# Mutating an antibody Fv against a PTS transporter IIB subunit

The target was subunit IIB of a lactose/cellobiose PTS transporter from Lactobacillales.

Target sequence: MIEAEAKTATEEAVVVAEAQLDAKTEKKVIESLAKGKENINVLVLCAGAGTSAMLANALKEGAEKYDAPITADAGAYGSHYEIMSDYDVIVLAPQVNSYYDDIKKDTDNLGIKLLATKGAEYIALTRDPEKAIEYILSEV

Starting antibody: VH: QVQLVQSGAEVKKPGASVKVSCKAFGYTFTKRGIHWVRQAPGQGLEWVGWINTKKGITRYAQKFQGRVTMTRDTSISTAYMELSRLRSDDTAVYYCARPGPSEGAGFESWGQGTMVTVSS VL: DIQMTQSPSSVSASVGDRVTIACQASQYIIQTVNWYQQRPGKAPQLLIYATSNLASGVPSRFSGSGSGTDFTLTINSLQPEDFATYYCQQFFKPPLTFGGGTKLEIK

Backbone model:
């Protein structure tokens, strides 16, 4: 798994210079991870309580900004059974992580990559389109 | 506008089979699955099953497993439900329904219903 | 299979009344509930999806709430066209079972 270079390279160094280098490095990482890959269709599943689209929107924004081969939709847990066969990756939002083992049976049968994130990690991805794209590309 | 148009009423004897059609208009047929729901006279709604219209994958309620077959023909945007070994308690209106374009699973469009009467 | 228990089975009310209809799931289902209205002789129509979201064209006097196992549909200021049968449905996992229905009758 390619590490977030900002996290591993930073040891109290000059923050401004590393921020610029980190952004340039992240673009190169995305380009390298995306090389030769066909489109990856992602479904983000969350509880249907109105927080549902944030990661999917971050992925859409990042795909456009970085010309990454990713499309994304959001759905409420439960709605996925009829549409999940159309996706390459399913990402579980933290509110539905407890159902990972239940859905894993179906995703394994269909060859779908299933990802779950911790709450803090999920929130960070929803706020950072380039990190969201990198996350998906590094996991496929 | 989305519309689901079903085949006409059927009268069958016990032991026969019935095949109900559901033709879709106003959207890309392969983008949403088709669900089948039935309602016996004076009774509530009962989910029968669904078909993924793109890939043809099906799921059926356990009580219909082995007697129901759901298929589709994407060239004419039509889904089918066939129920075999009919008995009198299969008498019902059979609806096809499609989830809306939103991310929820609500059945936003419904066919007009097909009455299937099973009597000796 | 997940059972959806709807109560009451019928209710008599007057125009202008506030009516609540309850639906209880046999297990925890998050907020994976839809509500439908069915007028006599007609196909059902979606009112509420995912517990609290109004379907397109549904008047704001309808609202839904709940979580876990207990869900409600509320109709504020009942109108003549609201006399119908109402069904809840879970979509947590197949089979996508419905409640038994609540018939709303004019008093």
């Amino acid at each position: 798994m390619i590490e977030a270079e900002a996290k591993t390279a930073t040891e109290e160094a000059v923050v401004v210079a590393e921020a610029q280098l980190d952004a340039k490095t992240e673009k190169k990482v995305i380009e390298s991870l995306a090389k030769g890959k066909e489109n990856i269709n992602v479904l983000v599943l969350c509880a249907g309580a109105g927080t549902s689209a944030m990661l999917a929107n971050a992925l859409k924004e990042g795909a456009e900004k970085y010309d990454a081969p990713i499309t994304a939709d959001a759905g409420a847990y439960g709605s996925h059974y009829e549409i999940m066969s159309d996706y390459d990756v399913i990402v579980l939002a933290p509110q539905v992580n407890s159902y990972y083992d239940d859905i894993k049976k179906d995703t394994d049968n269909l060859g779908i990559k299933l990802l779950a994130t911790k709450g803090a990690e999920y929130i960070a991805l929803t706020r950072d389109p380039e990190k969201a794209i990198e996350y998906i590309l590094s996991e496929v | 506008q989305v519309q689901l148009v079903q085949s006409g009423a059927e009268v069958k004897k016990p032991g026969a089979s019935v095949k109900v059609s559901c033709k879709a208009f106003g959207y890309t047929f392969t983008k949403r699955g088709i669900h089948w729901v039935r309602q016996a006279p004076g009774q509530g709604l009962e989910w029968v099953g669904w078909i993924n219209t793109k890939k043809g994958i099906t799921r059926y309620a356990q009580k219909f497993q082995g007697r129901v077959t759901m298929t589709r023909d994407t060239s004419i945007s039509t889904a089918y439900m066939e129920l075999s070994r009919l008995r009198s308690d299969d008498t019902a209106v059979y609806y096809c329904a499609r989830p809306g374009p939103s991310e929820g699973a609500g059945f936003e469009s419904w066919g007009q219903g097909t009455m299937v009467t099973v009597s000796s | 299979d997940i059972q959806m228990t709807q109560s009451p089975s019928s209710v008599s009310a007057s125009v202008g009344d506030r009516v609540t209809i309850a639906c209880q799931a046999s297990q925890y289902i998050i907020q994976t509930v839809n509500w439908y209205q069915q007028r006599p002789g007609k196909a059902p129509q979606l009112l509420i999806y995912a517990t609290s979201n109004l379907a397109s064209g549904v008047p704001s006097r309808f609202s839904g709430s709940g979580s876990g196992t207990d869900f409600t549909l509320t109709i504020n200021s009942l109108q003549p066209e609201d006399f119908a049968t109402y069904y809840c449905q879970q979509f947590f996992k197949p089979p996508l079972t419905f409640g038994g229905g609540t018939k709303l009758e004019i008093k």

The site centred on a loop carrying Tyr77, Gly78, Tyr81 and Glu82, with Tyr99 and the helical Ser85 and Asp86 nearby. Target residues appear without a prefix, while H: and L: mark the antibody's heavy and light chains, each numbered sequentially. All structures and outcomes were computed, not measured. Each round mutated the template, the best design so far.

## Round 1: H:p.Arg59Ala and L:p.Pro94Tyr

H:Arg59 in CDR-H2 formed a salt bridge with Asp106, and L:Pro94 in CDR-L3 rested against Tyr81. The modelled interaction got much weaker, and the template stayed. No reliable pose emerged, but lost charge pairing or crowding by tyrosine could have been responsible.

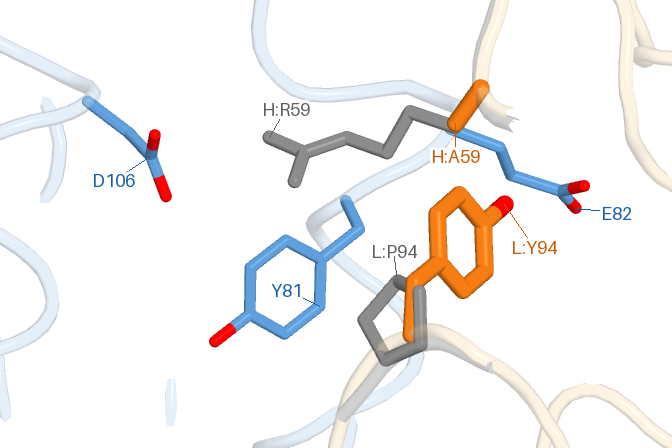
L:p.Pro94Tyr and H:p.Arg59Ala overlaid on the template's pose, with old side chains gray, new ones orange, and target Tyr81, Glu82 and Asp106 blue. Only one of the repeated predictions is pictured each time, with dashes for its possible hydrogen bonds; the text follows the consensus of the predictions, so the two can differ.

## Round 2: H:p.Lys55Asn and L:p.Phe92Leu

H:Lys55 in CDR-H2 hydrogen-bonded to the Ser85 backbone, while L:Phe92 in CDR-L3 lay against Tyr77 and Tyr99. The pair was predicted to be severely damaging and was dropped. The antibody could not be placed with confidence; perhaps the smaller side chains no longer filled their sites.

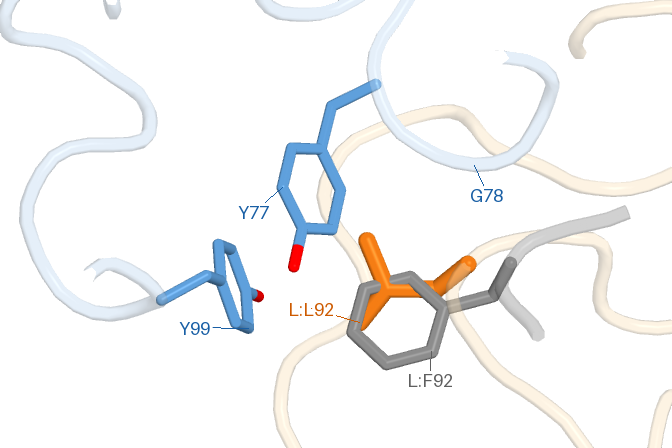
L:p.Phe92Leu beside Tyr77, Gly78 and Tyr99.

## Round 3: H:p.Ala105Met and L:p.Phe92Leu

H:Ala105 in CDR-H3 touched Ser79, and L:Phe92 met the same two tyrosines. A far weaker modelled interaction left the template unchanged. The pose was again uncertain. Losing the aromatic ring was the shared suspect, although methionine's bulk may also have mattered.

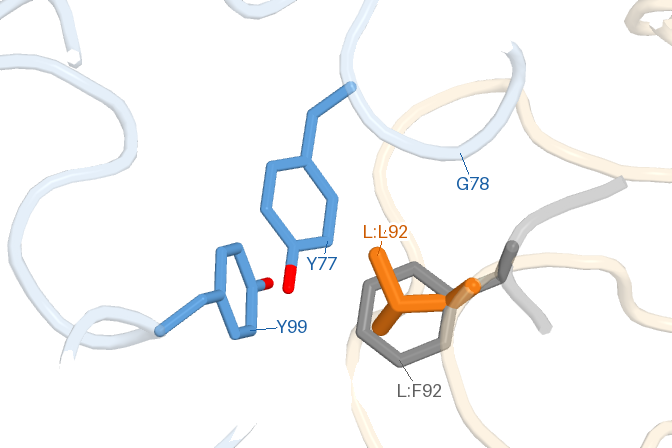
L:p.Phe92Leu with target Tyr77, Gly78 and Tyr99.

## Round 4: H:p.Pro99Val and L:p.Ile30Leu

H:Pro99 in CDR-H3 contacted Glu82, and L:Ile30 in CDR-L1 leaned on Tyr77 and Tyr99. The modelled interaction got stronger, and this variant became the template.

Both new residues kept the same partners, while a few contacts elsewhere, including that of H:Ala105 with Ser79, disappeared. The contacts did not explain the gain, though a subtly better hydrophobic fit was possible.

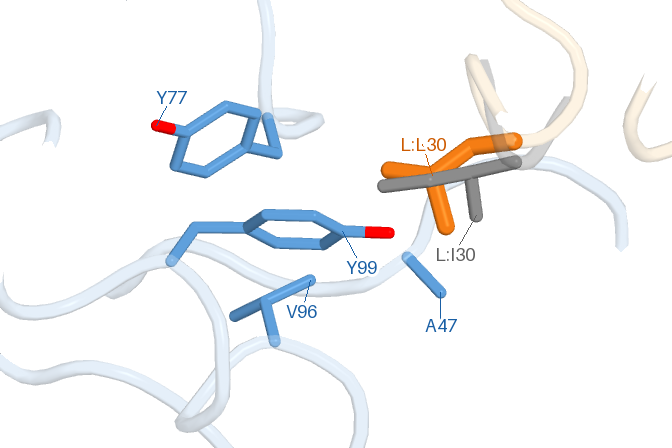
L:p.Ile30Leu among Ala47, Tyr77, Val96 and Tyr99.

## Round 5: H:p.Trp50Pro and H:p.Asn52Asp

In CDR-H2, H:Trp50 lay against Glu82 and H:Asn52 hydrogen-bonded to Ser85. Predicted to be highly damaging, the mutations were discarded. No dependable pose was found. Proline may have distorted the backbone while removing a broad surface, and aspartate may have been repelled by Glu82 and Asp86.

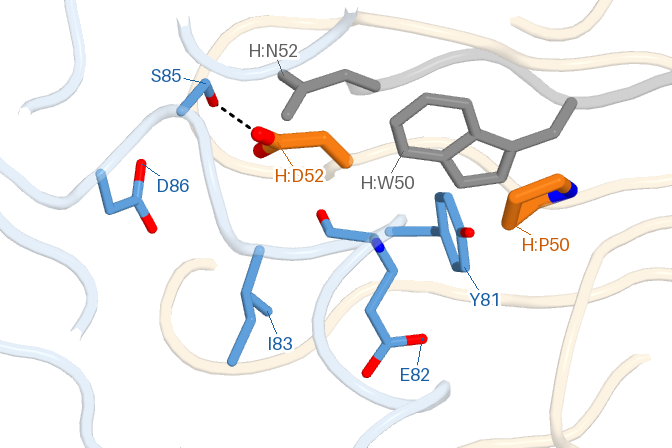
H:p.Asn52Asp and H:p.Trp50Pro near Glu82, Ser85 and Asp86.

## Round 6: L:p.Gln31Asp and L:p.Phe92Leu

L:Gln31 in CDR-L1 had no stable target contact, whereas L:Phe92 engaged Tyr77 and Tyr99. The modelled interaction weakened, so the template was retained.

Aspartate grazed Gly48 and leucine still reached both tyrosines, but H:Trp50, H:Lys55 and L:Lys93 lost contacts with Glu82, Ser85 and Tyr81, respectively. This suggested that local changes had shifted the wider interface.

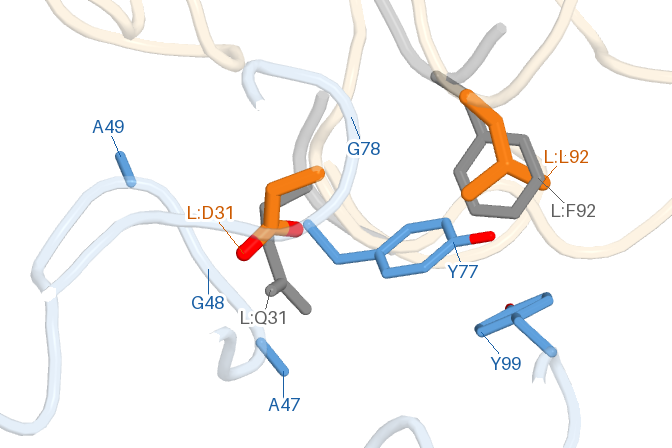
L:p.Phe92Leu and L:p.Gln31Asp near Gly48, Tyr77 and Tyr99.

## Round 7: H:p.Gly33Thr and H:p.Arg59Lys

The backbone of H:Gly33 in CDR-H1 hydrogen-bonded to Glu82, while H:Arg59 touched Tyr81 and paired with Asp106. The combination was predicted to be damaging and was not kept.

Threonine only brushed Tyr81 and Glu82, and lysine scarcely reached Asp106. Positive charge alone apparently did not preserve the salt bridge, though either mutation could have caused the decline.

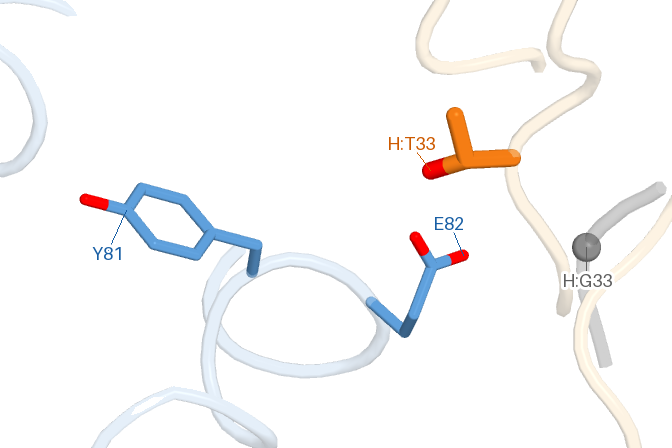
H:p.Gly33Thr beside Tyr81 and Glu82.

## Round 8: H:p.Ala105Gly and L:p.Phe92Tyr

H:Ala105 by now lacked a steady partner, while L:Phe92 still lay against Tyr77 and Tyr99. The modelled interaction became much weaker, and the template stood. Without a trustworthy pose, the cause was unclear: glycine may have loosened CDR-H3, or the added hydroxyl may have fitted poorly.

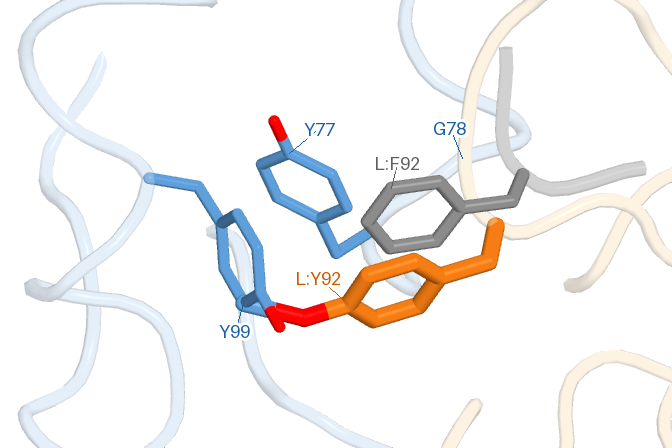
L:p.Phe92Tyr beside Tyr77, Gly78 and Tyr99.

## Round 9: H:p.Asn52His and L:p.Leu96Tyr

H:Asn52 hydrogen-bonded to Ser85, and L:Leu96 in CDR-L3 made no lasting contact. This pair was predicted to be advantageous and entered the template.

Histidine hydrogen-bonded to both Ser85 and Asp86, and tyrosine to the Gly78 backbone. H:Glu103 in CDR-H3 also gained contacts with target Ser52, Gly75 and Ala76, although H:Lys54 lost a salt bridge to Asp86. The larger polar side chains probably helped by reaching additional partners.

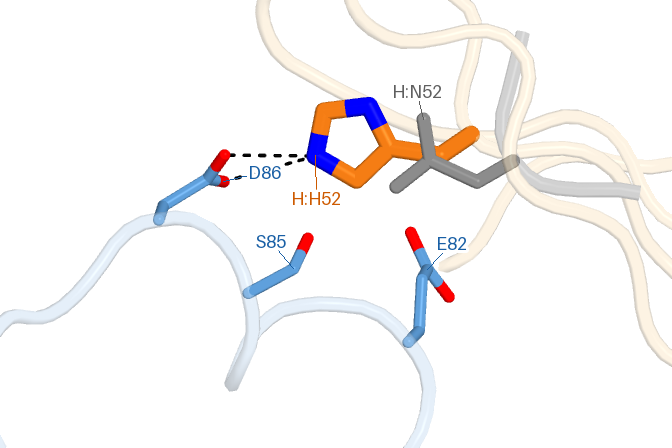
H:p.Asn52His near Glu82, Ser85 and Asp86.

## Round 10: L:p.Pro94Gln and L:p.Tyr96Leu

L:Pro94 rested on Tyr81, and L:Tyr96 bonded to the Gly78 backbone. With both replaced, the modelled interaction got weaker, and the variant was set aside.

Glutamine still touched Tyr81, but leucine had no polar side-chain group to offer Gly78. That loss, or a more flexible CDR-L3, may have outweighed new hydrogen bonds from H:Trp50 and H:Arg59.

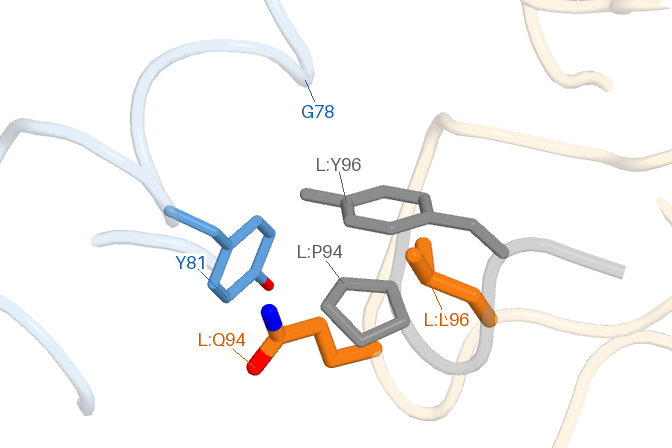
L:p.Pro94Gln and L:p.Tyr96Leu beside Gly78 and Tyr81.

## Round 11: H:p.Arg59Ser and L:p.Phe92Glu

H:Arg59 paired with Asp106, and L:Phe92 contacted Tyr77 and Tyr99. Replacing them was predicted to be very damaging, so both stayed.

Serine made no stable contact, while glutamate touched Tyr77 and hydrogen-bonded to Tyr99. The new bond seemingly could not repay the loss of a salt bridge and an aromatic ring, perhaps because partly burying a charge is costly.

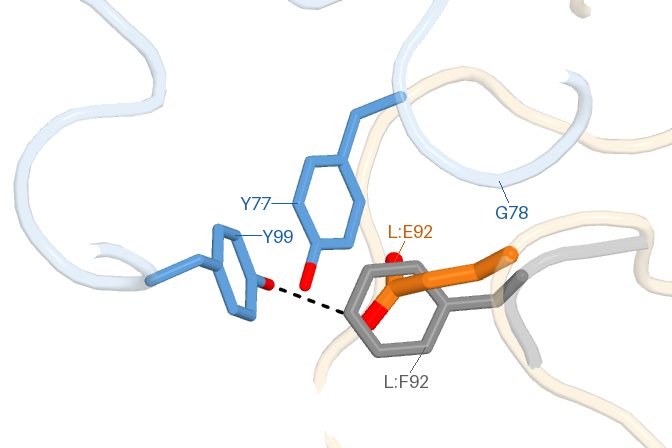
L:p.Phe92Glu beside Tyr77, Gly78 and Tyr99.

## Round 12: H:p.Ile57Gln and L:p.Tyr96Leu

H:Ile57 in CDR-H2 grazed Ser85, and L:Tyr96 held its bond to Gly78. The result was a weaker modelled interaction, and neither mutation was kept.

Glutamine gained a hydrogen bond to Ser85, but leucine again lost Gly78. Together with round 10, this pointed to the value of that backbone bond, without isolating it.

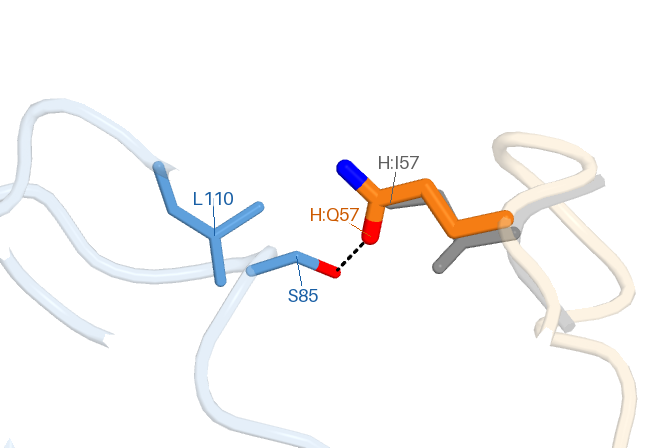
H:p.Ile57Gln near Ser85 and Leu110.

## Round 13: L:p.Thr32Gln and L:p.Tyr96Arg

L:Thr32 in CDR-L1 only skimmed Tyr77, while L:Tyr96 bonded to Gly78. The modelled interaction grew stronger, giving a new template.

Glutamine hydrogen-bonded to the Tyr77 backbone. Arginine preserved the Gly78 bond and added a salt bridge to Glu82, which lost its hydrogen bonds to H:Gly33 and H:His35. Longer reach and complementary charge plausibly made the exchange worthwhile.

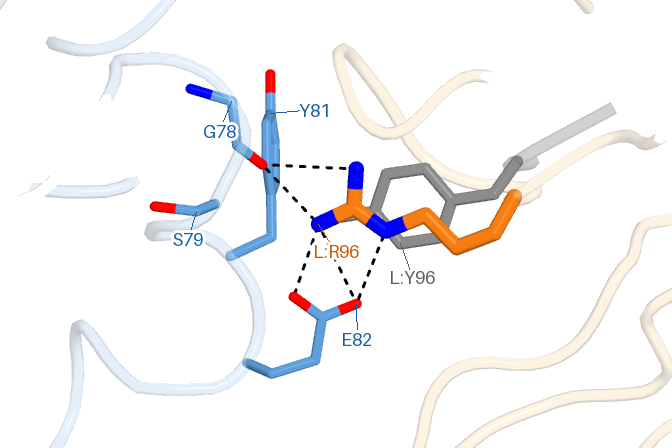
L:p.Tyr96Arg among Gly78, Ser79, Tyr81 and Glu82.

## Round 14: H:p.Ile57Arg and L:p.Arg96Thr

H:Ile57 lightly touched Ser85, and L:Arg96 engaged both Gly78 and Glu82. These mutations were predicted to be severely damaging and were rejected.

Neither new residue held a steady contact. Threonine, short and neutral, probably could not substitute for arginine, even though H:His35 and H:Trp50 gained hydrogen bonds to Glu82.

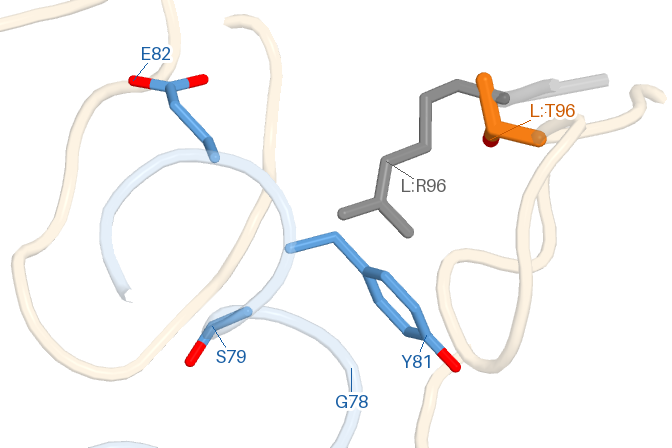
L:p.Arg96Thr near Gly78, Ser79, Tyr81 and Glu82.

## The resulting design

The round 13 template was the best overall, with a modelled interaction far stronger than at the start. It carried H:p.Asn52His, H:p.Pro99Val, L:p.Ile30Leu, L:p.Thr32Gln and L:p.Leu96Arg.

Final antibody: VH: QVQLVQSGAEVKKPGASVKVSCKAFGYTFTKRGIHWVRQAPGQGLEWVGWIHTKKGITRYAQKFQGRVTMTRDTSISTAYMELSRLRSDDTAVYYCARVGPSEGAGFESWGQGTMVTVSS VL: DIQMTQSPSSVSASVGDRVTIACQASQYILQQVNWYQQRPGKAPQLLIYATSNLASGVPSRFSGSGSGTDFTLTINSLQPEDFATYYCQQFFKPPRTFGGGTKLEIK

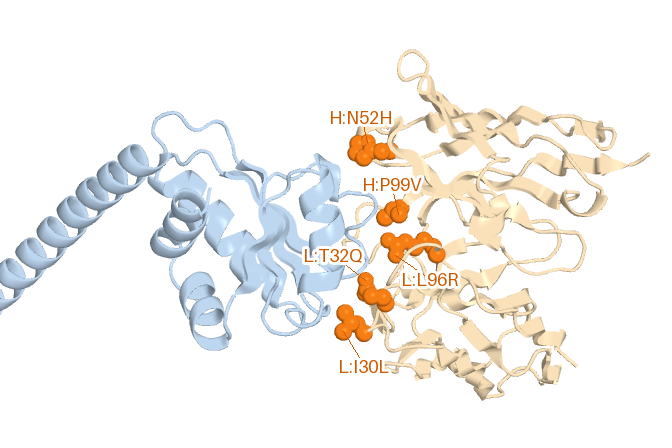
The final complex, with the target pale blue, the antibody pale orange and the mutated side chains as orange spheres.

## What this target wants from a binder

The predictions favored polar side chains long enough to reach the target's backbone and acidic residues: L:Arg96 for Gly78 and Glu82, L:Gln32 for Tyr77, and H:His52 for Ser85 and Asp86. They also favored hydrophobic cover, with L:Leu30 and L:Phe92 over Tyr77 and Tyr99, and L:Pro94 against Tyr81. H:Trp50 beside Glu82 and H:Lys55 beside Ser85 and Asp86 supported this arrangement.

Changes to avoid, by these predictions, included replacing L:Phe92, L:Pro94 or H:Arg59, and shortening residue 96 of the light chain. Every variant that introduced an acidic residue also fared worse. Because mutations always came in pairs, these preferences for individual positions remained inferences.